The target was a nucleoid-associated protein from Planctomycetaceae, or possibly one domain of it, with the sequence: MFGQMAGLAANLWSMRSQMGEMAAKFQRLQTDLANLRFSATSGPVQVEVNGLLHMTNCEVQPGYREVDIARCTIEATNEAMKQAQAAAAKETQSALGDLSMLQGLLGGKLPSP

The starting binder was an antibody Fv, with VH and VL each numbered sequentially: VH: EVQLLESGPGLVKPSQTLSLTCTVSGGSVDDYLYRWSWIRQHPGKGLEWIGYIDYNGVPNYNPSLKSRVAMSVDTSKNQFSLTLSSVTAADTAVYYCARIPQRLQAMDIWGQGTLVTVSS VL: DIQMTQSPSSLSASVGDRVTIACRASQSIDSDLNWYQQKPGKAPKLLIYAASSLQSGVPSRFSGSGSGTDFTLTISSVRPEDFATYFCQQHEGFTRTFGQGTKVDIK

Predicted starting complex, target first:
Amino acid sequence: MFGQMAGLAANLWSMRSQMGEMAAKFQRLQTDLANLRFSATSGPVQVEVNGLLHMTNCEVQPGYREVDIARCTIEATNEAMKQAQAAAAKETQSALGDLSMLQGLLGGKLPSP
Amino acid sequence: EVQLLESGPGLVKPSQTLSLTCTVSGGSVDDYLYRWSWIRQHPGKGLEWIGYIDYNGVPNYNPSLKSRVAMSVDTSKNQFSLTLSSVTAADTAVYYCARIPQRLQAMDIWGQGTLVTVSS
Amino acid sequence: DIQMTQSPSSLSASVGDRVTIACRASQSIDSDLNWYQQKPGKAPKLLIYAASSLQSGVPSRFSGSGSGTDFTLTISSVRPEDFATYFCQQHEGFTRTFGQGTKVDIK
Repeated sequence: MFGQMAGLAANLWSMRSQMGEMAAKFQRLQTDLANLRFSATSGPVQVEVNGLLHMTNCEVQPGYREVDIARCTIEATNEAMKQAQAAAAKETQSALGDLSMLQGLLGGKLPSP
Repeated sequence: EVQLLESGPGLVKPSQTLSLTCTVSGGSVDDYLYRWSWIRQHPGKGLEWIGYIDYNGVPNYNPSLKSRVAMSVDTSKNQFSLTLSSVTAADTAVYYCARIPQRLQAMDIWGQGTLVTVSS
Repeated sequence: DIQMTQSPSSLSASVGDRVTIACRASQSIDSDLNWYQQKPGKAPKLLIYAASSLQSGVPSRFSGSGSGTDFTLTISSVRPEDFATYFCQQHEGFTRTFGQGTKVDIK
């Protein structure tokens, strides 16, 4: 009887520790994605985005019509975002690989708040 | 272990094009986690950034050199390259290649440097 | 274009001294500032990134501080191997700019 209760308590302690490690890994993933930079150019427009899909820079060369600048901005932004989305997916996949053992322990056993 | 090594001619005549290659070992030039940079240092002077190139071949150059510089990536040889056109004696310098981890935005690994002399 | 100005251009220090090197940007660069050490005949070595983050393998006597336009590299107690030239470098936007360097010599 005490052995079964001690085993359950050790399992719950291990799950709590692994949930803390998972939260830290997700926080690090967010920080890593925020630091990545992806850029693209269309005509006079150069755009940079980060791995969280936030624009971090945009430069426009003079001498183009406004409608051409608008089109080039869309094109450069969409291309930079495509690169960022691909990288974010790969970084997330790598982070989930690190957490695969935790998912096996946590699947269906996590208490609801 | 990642290592970078510059190669190219040590002597270039005025008005010609300087061409340098950086060979990367222990890593990959088409890795989106990294940018690749060239830097030079004139004799007895400080460091001058030339440019960087992303894994997908998108470059950014020092505005003072932009009209004469080109960079490229060769994934099949795992190299990135620099050309500087219309050289003069003012282009005599030690040329370094360097790696930029995106997480740092800093040049964490440098090549040993190669001296390029522009002289008749 | 962002100009980076280091001060002083050179200094002399004795072993054990506290050394402080300043770097000023011509406009705000937030914390987008790196520090490098270069010894004669060698490639530069990264010391500090993101203004204050210590690169792996760099001794804890090195520290960086500042944000915006004013940055400082500090060596808390100079050792013989620290006599070198130090460069700051900004990475705001699409360009990179080095400061002119600060040479630290033995007194």

All structures and binding outcomes reported here were predicted computationally, and none was measured experimentally.

In terms of predicted binding, the first candidate, VH Y32→D + VL F94→Y, was far inferior to the starting design, which remained the baseline. VH Y32, in CDR-H1, had lain against target L36, F38, A87, K90 and E91 and hydrogen-bonded to E91. VL F94, in CDR-L3, had covered target strand residues Q46, E48, N57 and E59. The variant could not be placed reliably, so neither change could be singled out, although an aspartate near E91 would invite repulsion.

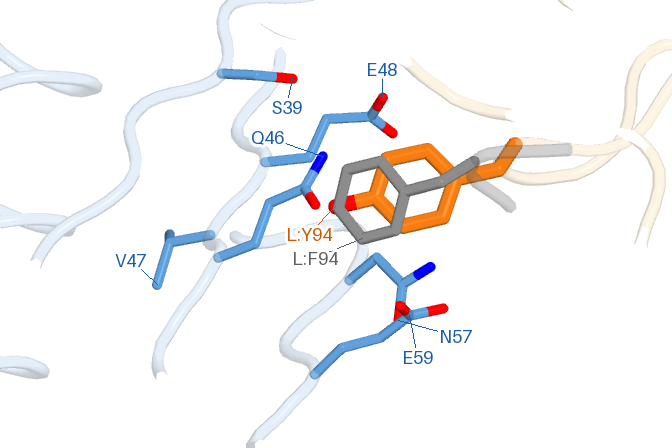
VL F94→Y near target Q46, E48, N57 and E59, with the old side chain in gray, the new in orange and target residues in blue. Only one of the repeated predictions is pictured each time, with dashes for its possible hydrogen bonds; only those that persist from model to model count as bonds in the text.

Per the model, VH Y32→H + VH Y55→L probably lowered affinity. Histidine only grazed target F38 and A87 and lacked the hydrogen bond to E91, while leucine, in CDR-H2, gave up a faint contact with target Q83. The greater loss of contact was at position 32, making it the likelier cause.

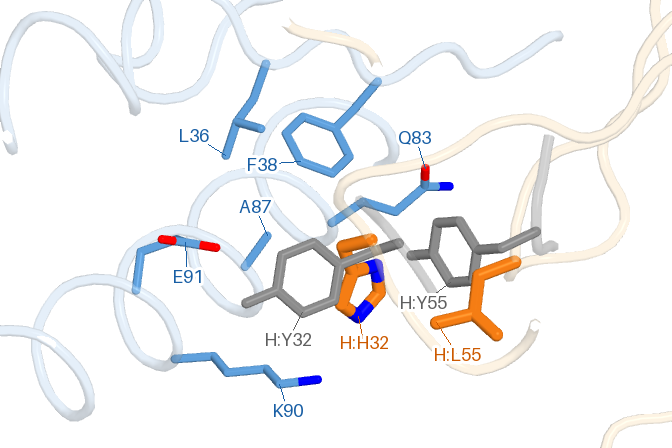
VH Y32→H + VH Y55→L beside target L36, F38, Q83, A87, K90 and E91.

With VL G93→Q + VL F94→T, binding was expected to stay level with the baseline. Neither new residue held a lasting contact, whereas the glycine had brushed target N57 and the phenylalanine had covered the strands. VH V58 settled against target S39, perhaps compensating, but the ring at VL 94 appeared dispensable.

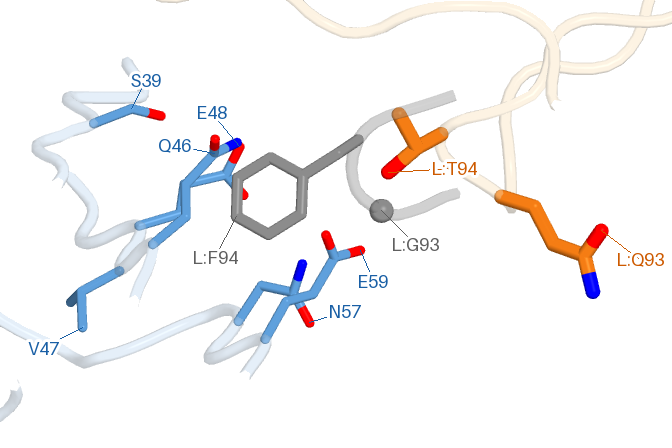
VL G93→Q + VL F94→T facing target Q46, E48, N57 and E59.

The combination VH Y32→N + VH Q102→Y + VL G93→Y greatly weakened predicted affinity. It removed the broadly engaged VH Y32, added bulk near target N57, and replaced a CDR-H3 glutamine that had rested on target L36 and R37 and hydrogen-bonded to the R37 backbone. No dependable complex emerged, leaving the individual effects unresolved.

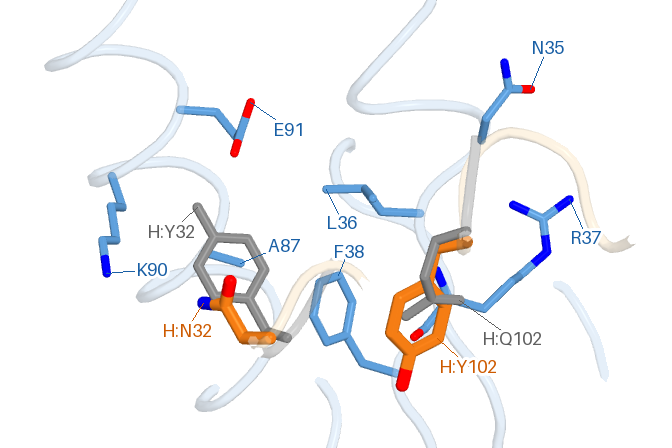
VH Y32→N + VH Q102→Y, laid onto the earlier design's pose, near target L36, R37, F38 and E91.

Applied alone, VL F94→L was predicted to be neutral for binding. Leucine kept contact with target N57 and E59 but not Q46 or E48, and VH V58 again closed on target S39. This position evidently tolerated a smaller side chain.

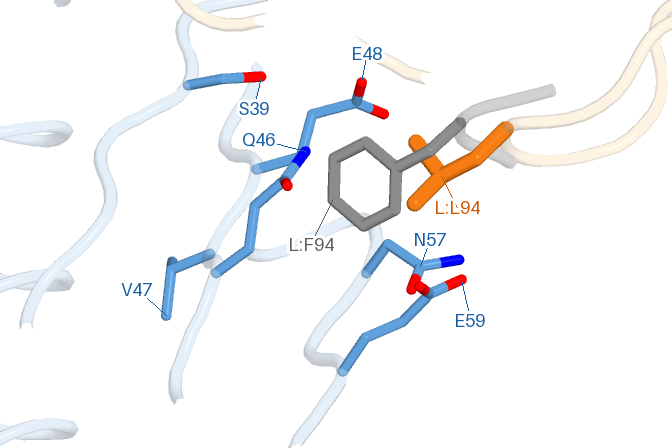
VL F94→L near target Q46, E48, N57 and E59.

For modelled binding, VH V58→I made the binder superior to the baseline. Valine, in CDR-H2, had scarcely reached target S39, whereas isoleucine sat against both S39 and A40, and VH Y55 gained a hydrogen bond to target Q83. The extra methylene group presumably closed a small gap. This candidate became the baseline.

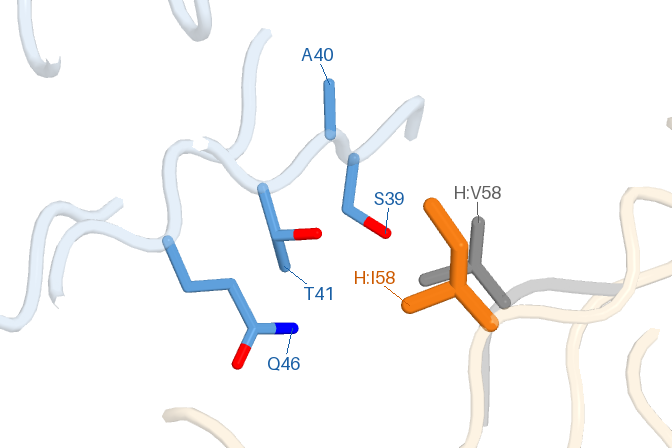
VH V58→I beside target S39, A40, T41 and Q46.

According to the model, VH Y55→K + VH P101→N + VL E92→L boosted affinity. None of the new residues touched the target steadily, and the bond from VH 55 to target Q83 disappeared, as did contacts of VH L33, D54 and I58 with target L36, S39 and A40, respectively. However, VH R35 gained a hydrogen bond to target S39, the VH R103 backbone bonded to target N35, and VH Q105 bonded to the N35 backbone. Replacing the proline may have let CDR-H3 reseat itself, though this was not tested separately. All three changes were carried forward.

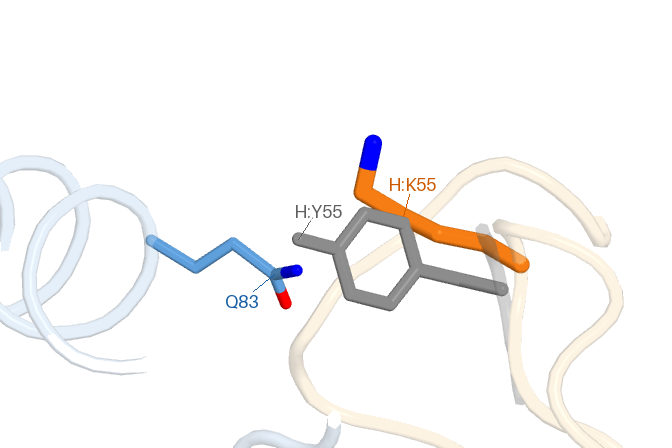
VH Y55→K near target Q83.

Once VH P59→T + VH N60→Y were introduced, binding was expected to increase. Proline had only skimmed target Q46, but threonine, which has a free backbone NH, formed a backbone hydrogen bond to it. Position 60 traded its own bond to Q46 for packing and a hydrogen bond with target E59, and VH I58 sat firmly on target S39. The pair seemingly extended the grip of CDR-H2 across the strands, and both entered the baseline.

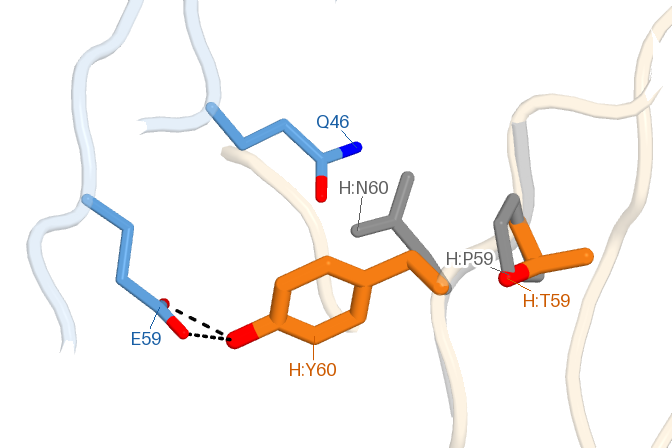
VH P59→T + VH N60→Y beside target Q46 and E59.

The candidate VH I58→V + VH Y60→R + VH R103→Y weakened computed affinity. Valine still met target S39, and arginine replaced the tyrosine's contacts with a salt bridge to target E59. VH R103 had formed salt bridges with target D32 and E91; tyrosine there lay against D32 and L36 and hydrogen-bonded to E91 and, through its backbone, N35. Losing the charge between these acidic residues was one plausible cost.

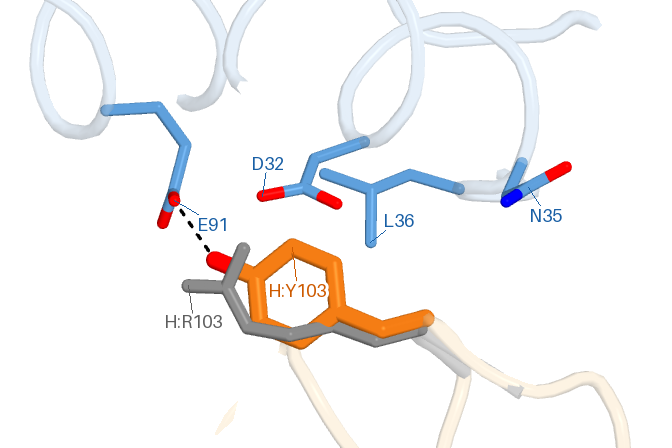
VH R103→Y among target D32, N35, L36 and E91.

Together, VH I58→S + VH Q102→E + VL F94→Y were predicted to be highly detrimental to binding. Serine made only glancing contact with target S39 and Q46. Glutamate, which lacks glutamine's side-chain hydrogen-bond donor, lost the bond to the target R37 backbone and lay against L36 instead. Tyrosine merely brushed target N57 and E59. The hydrogen bonds of VH R35 to target S39 and VH Y60 to target E59 also vanished, suggesting a general loosening that a few new contacts did not offset.

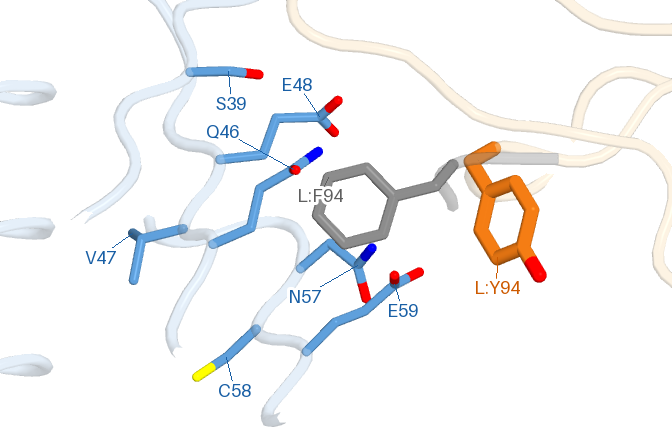
VL F94→Y facing target Q46, E48, N57 and E59.

In predicted binding, VH L33→T was on par with the baseline and was not retained. Both side chains only skirted target L36 and E91, so this CDR-H1 position appeared peripheral.

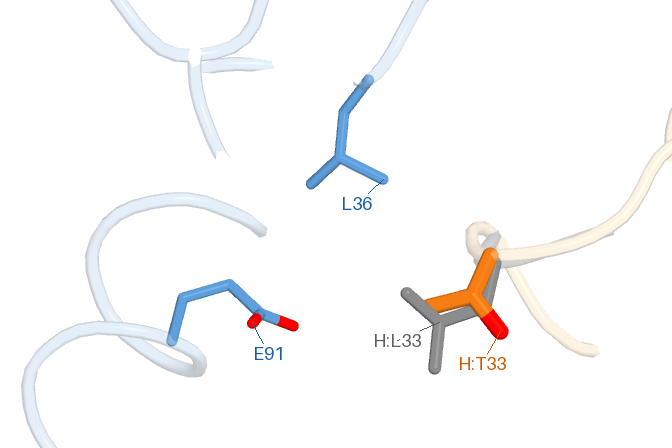
VH L33→T near target L36 and E91.

The model indicated that VH Y32→F + VH Y60→W lowered affinity. Lacking the hydroxyl, phenylalanine lost the bond to target E91 and kept only F38 and A87. Tryptophan spread across target Q46, V47, E48, N57 and E59 and hydrogen-bonded to S39 rather than E59, while VL F94 lost most of its contacts. Broader coverage by the tryptophan apparently did not repay these losses.

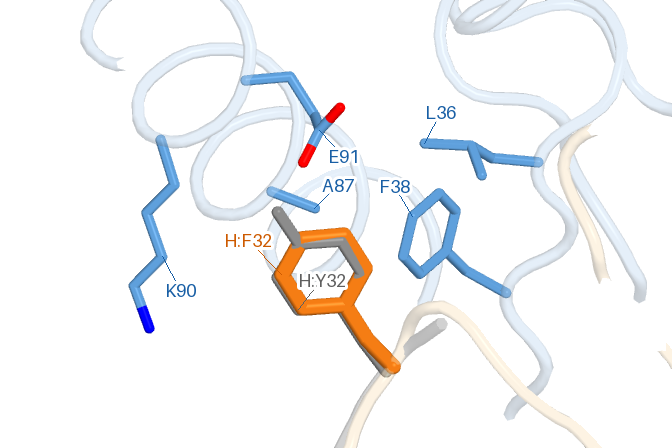
VH Y32→F beside target L36, F38, A87, K90 and E91.

With VH Y60→D, binding was expected to decrease. Aspartate hydrogen-bonded to target Q46 but placed a negative charge close to target E59. Repulsion, together with loss of the tyrosine's packing and hydrogen bond there, probably explained the decline.

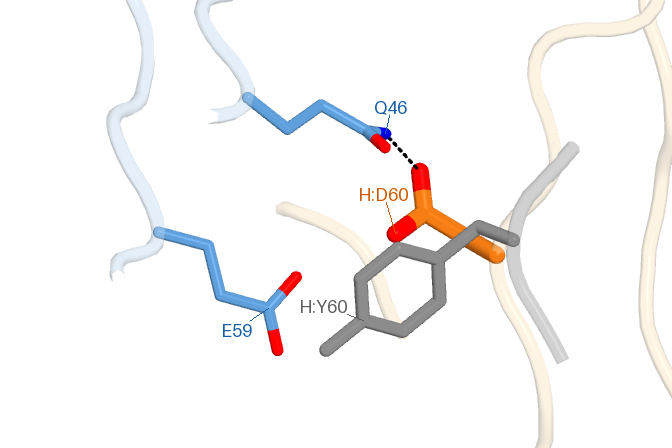
VH Y60→D near target Q46 and E59.

The pair VH R35→G + VH R103→K reduced predicted affinity. Lysine preserved the salt bridges to target D32 and E91 and the backbone bond to N35. Glycine, in CDR-H1, abolished the arginine's salt bridge to target E48 and hydrogen bond to S39, and VH Y60 switched its bond from target E59 to E48. The loss of VH R35 was therefore the likelier cause.

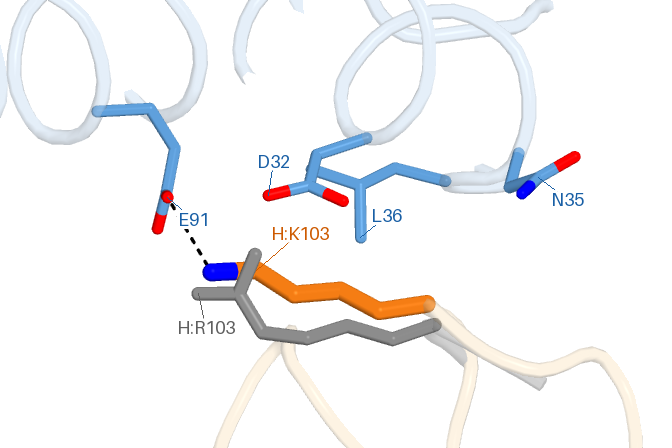
VH R103→K among target D32, N35, L36 and E91.

On its own, VH Y32→N was predicted to be detrimental to binding. Asparagine retained only target F38, losing L36, A87, K90 and the bond to E91. This isolated the value of the tyrosine, which seemed to lie in having both a broad ring and a hydroxyl at its tip.

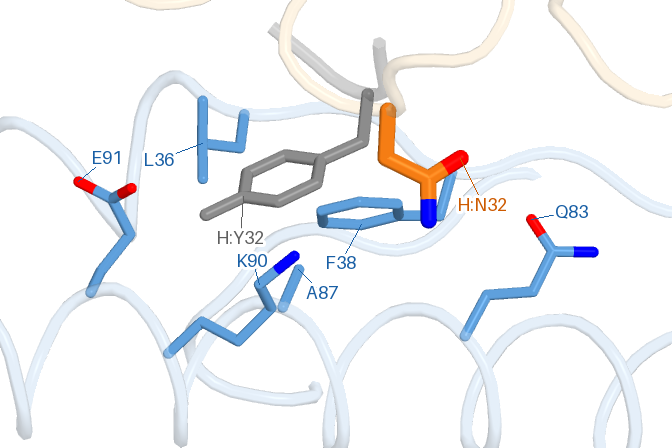
VH Y32→N near target L36, F38, A87, K90 and E91.

In modelled binding, VH I58→Y + VH Y60→R was inferior to the baseline. Tyrosine reached beyond target S39 to A40 and T41, and arginine formed a salt bridge with target E59 and a hydrogen bond to Q46. These favorable-looking contacts did not explain the decline, although both candidates carrying VH R60 had now fared worse.

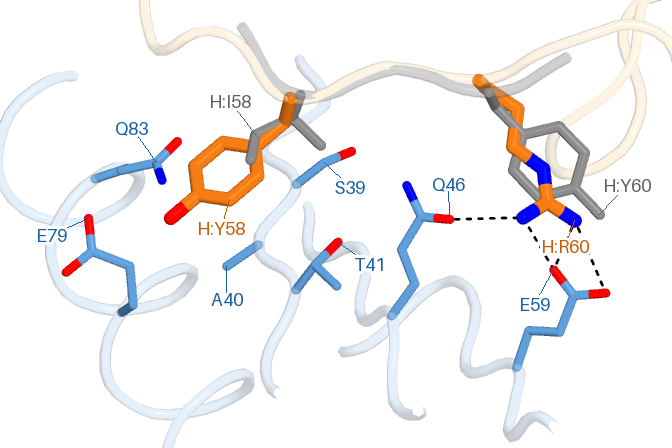
VH I58→Y + VH Y60→R near target S39, A40, T41, Q46 and E59.

Per the model, VH R35→F sharply lowered affinity. Phenylalanine rested against target R37 but could supply neither the salt bridge to E48 nor the hydrogen bond to S39. As with glycine, losing these polar links probably mattered, and a rigid ring may also have fitted poorly.

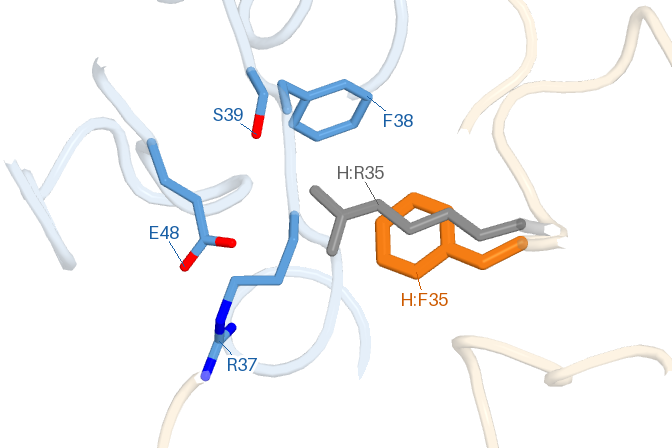
VH R35→F beside target R37, F38, S39 and E48.

The best design overall carried VH Y55→K + VH V58→I + VH P59→T + VH N60→Y + VH P101→N + VL E92→L. Its interface was modelled with confidence, and it was predicted to bind far better than the starting design. Its sequence was: VH: EVQLLESGPGLVKPSQTLSLTCTVSGGSVDDYLYRWSWIRQHPGKGLEWIGYIDKNGITYYNPSLKSRVAMSVDTSKNQFSLTLSSVTAADTAVYYCARINQRLQAMDIWGQGTLVTVSS VL: DIQMTQSPSSLSASVGDRVTIACRASQSIDSDLNWYQQKPGKAPKLLIYAASSLQSGVPSRFSGSGSGTDFTLTISSVRPEDFATYFCQQHLGFTRTFGQGTKVDIK

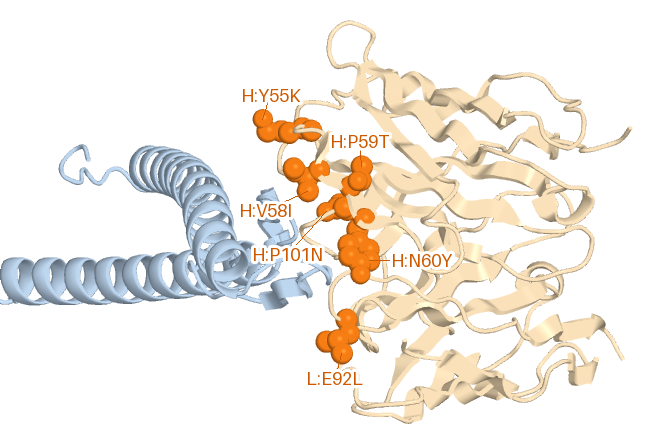
The whole final complex, with the target in pale blue, the binder in pale orange and side chains that differ from the start as orange spheres.

The predictions favored a binder that engaged both the helices and the strands of this target, chiefly through VH. On the helical side, they favored tyrosine at VH 32, spanning target L36, F38, A87, K90 and E91, and a positive residue at VH 103 between target D32 and E91, with VH Q105 bonding to the target N35 backbone. Along the strands, they favored arginine at VH 35 for target E48 and S39, isoleucine at VH 58 against S39, a backbone hydrogen bond from VH 59 to Q46, and tyrosine at VH 60 against E59. VH Q102 held the target R37 backbone, though it was never changed alone.

VH 33 and VL 94 tolerated smaller residues, whereas tyrosine at VL 94 appeared only in combinations that fared much worse. The predictions argued against shrinking VH Y32 or removing its hydroxyl, replacing VH R35, and placing a negative charge beside target E59. Larger side chains at VH 58 or VH 60 brought no predicted benefit in the combinations tried, even where they touched more of the target.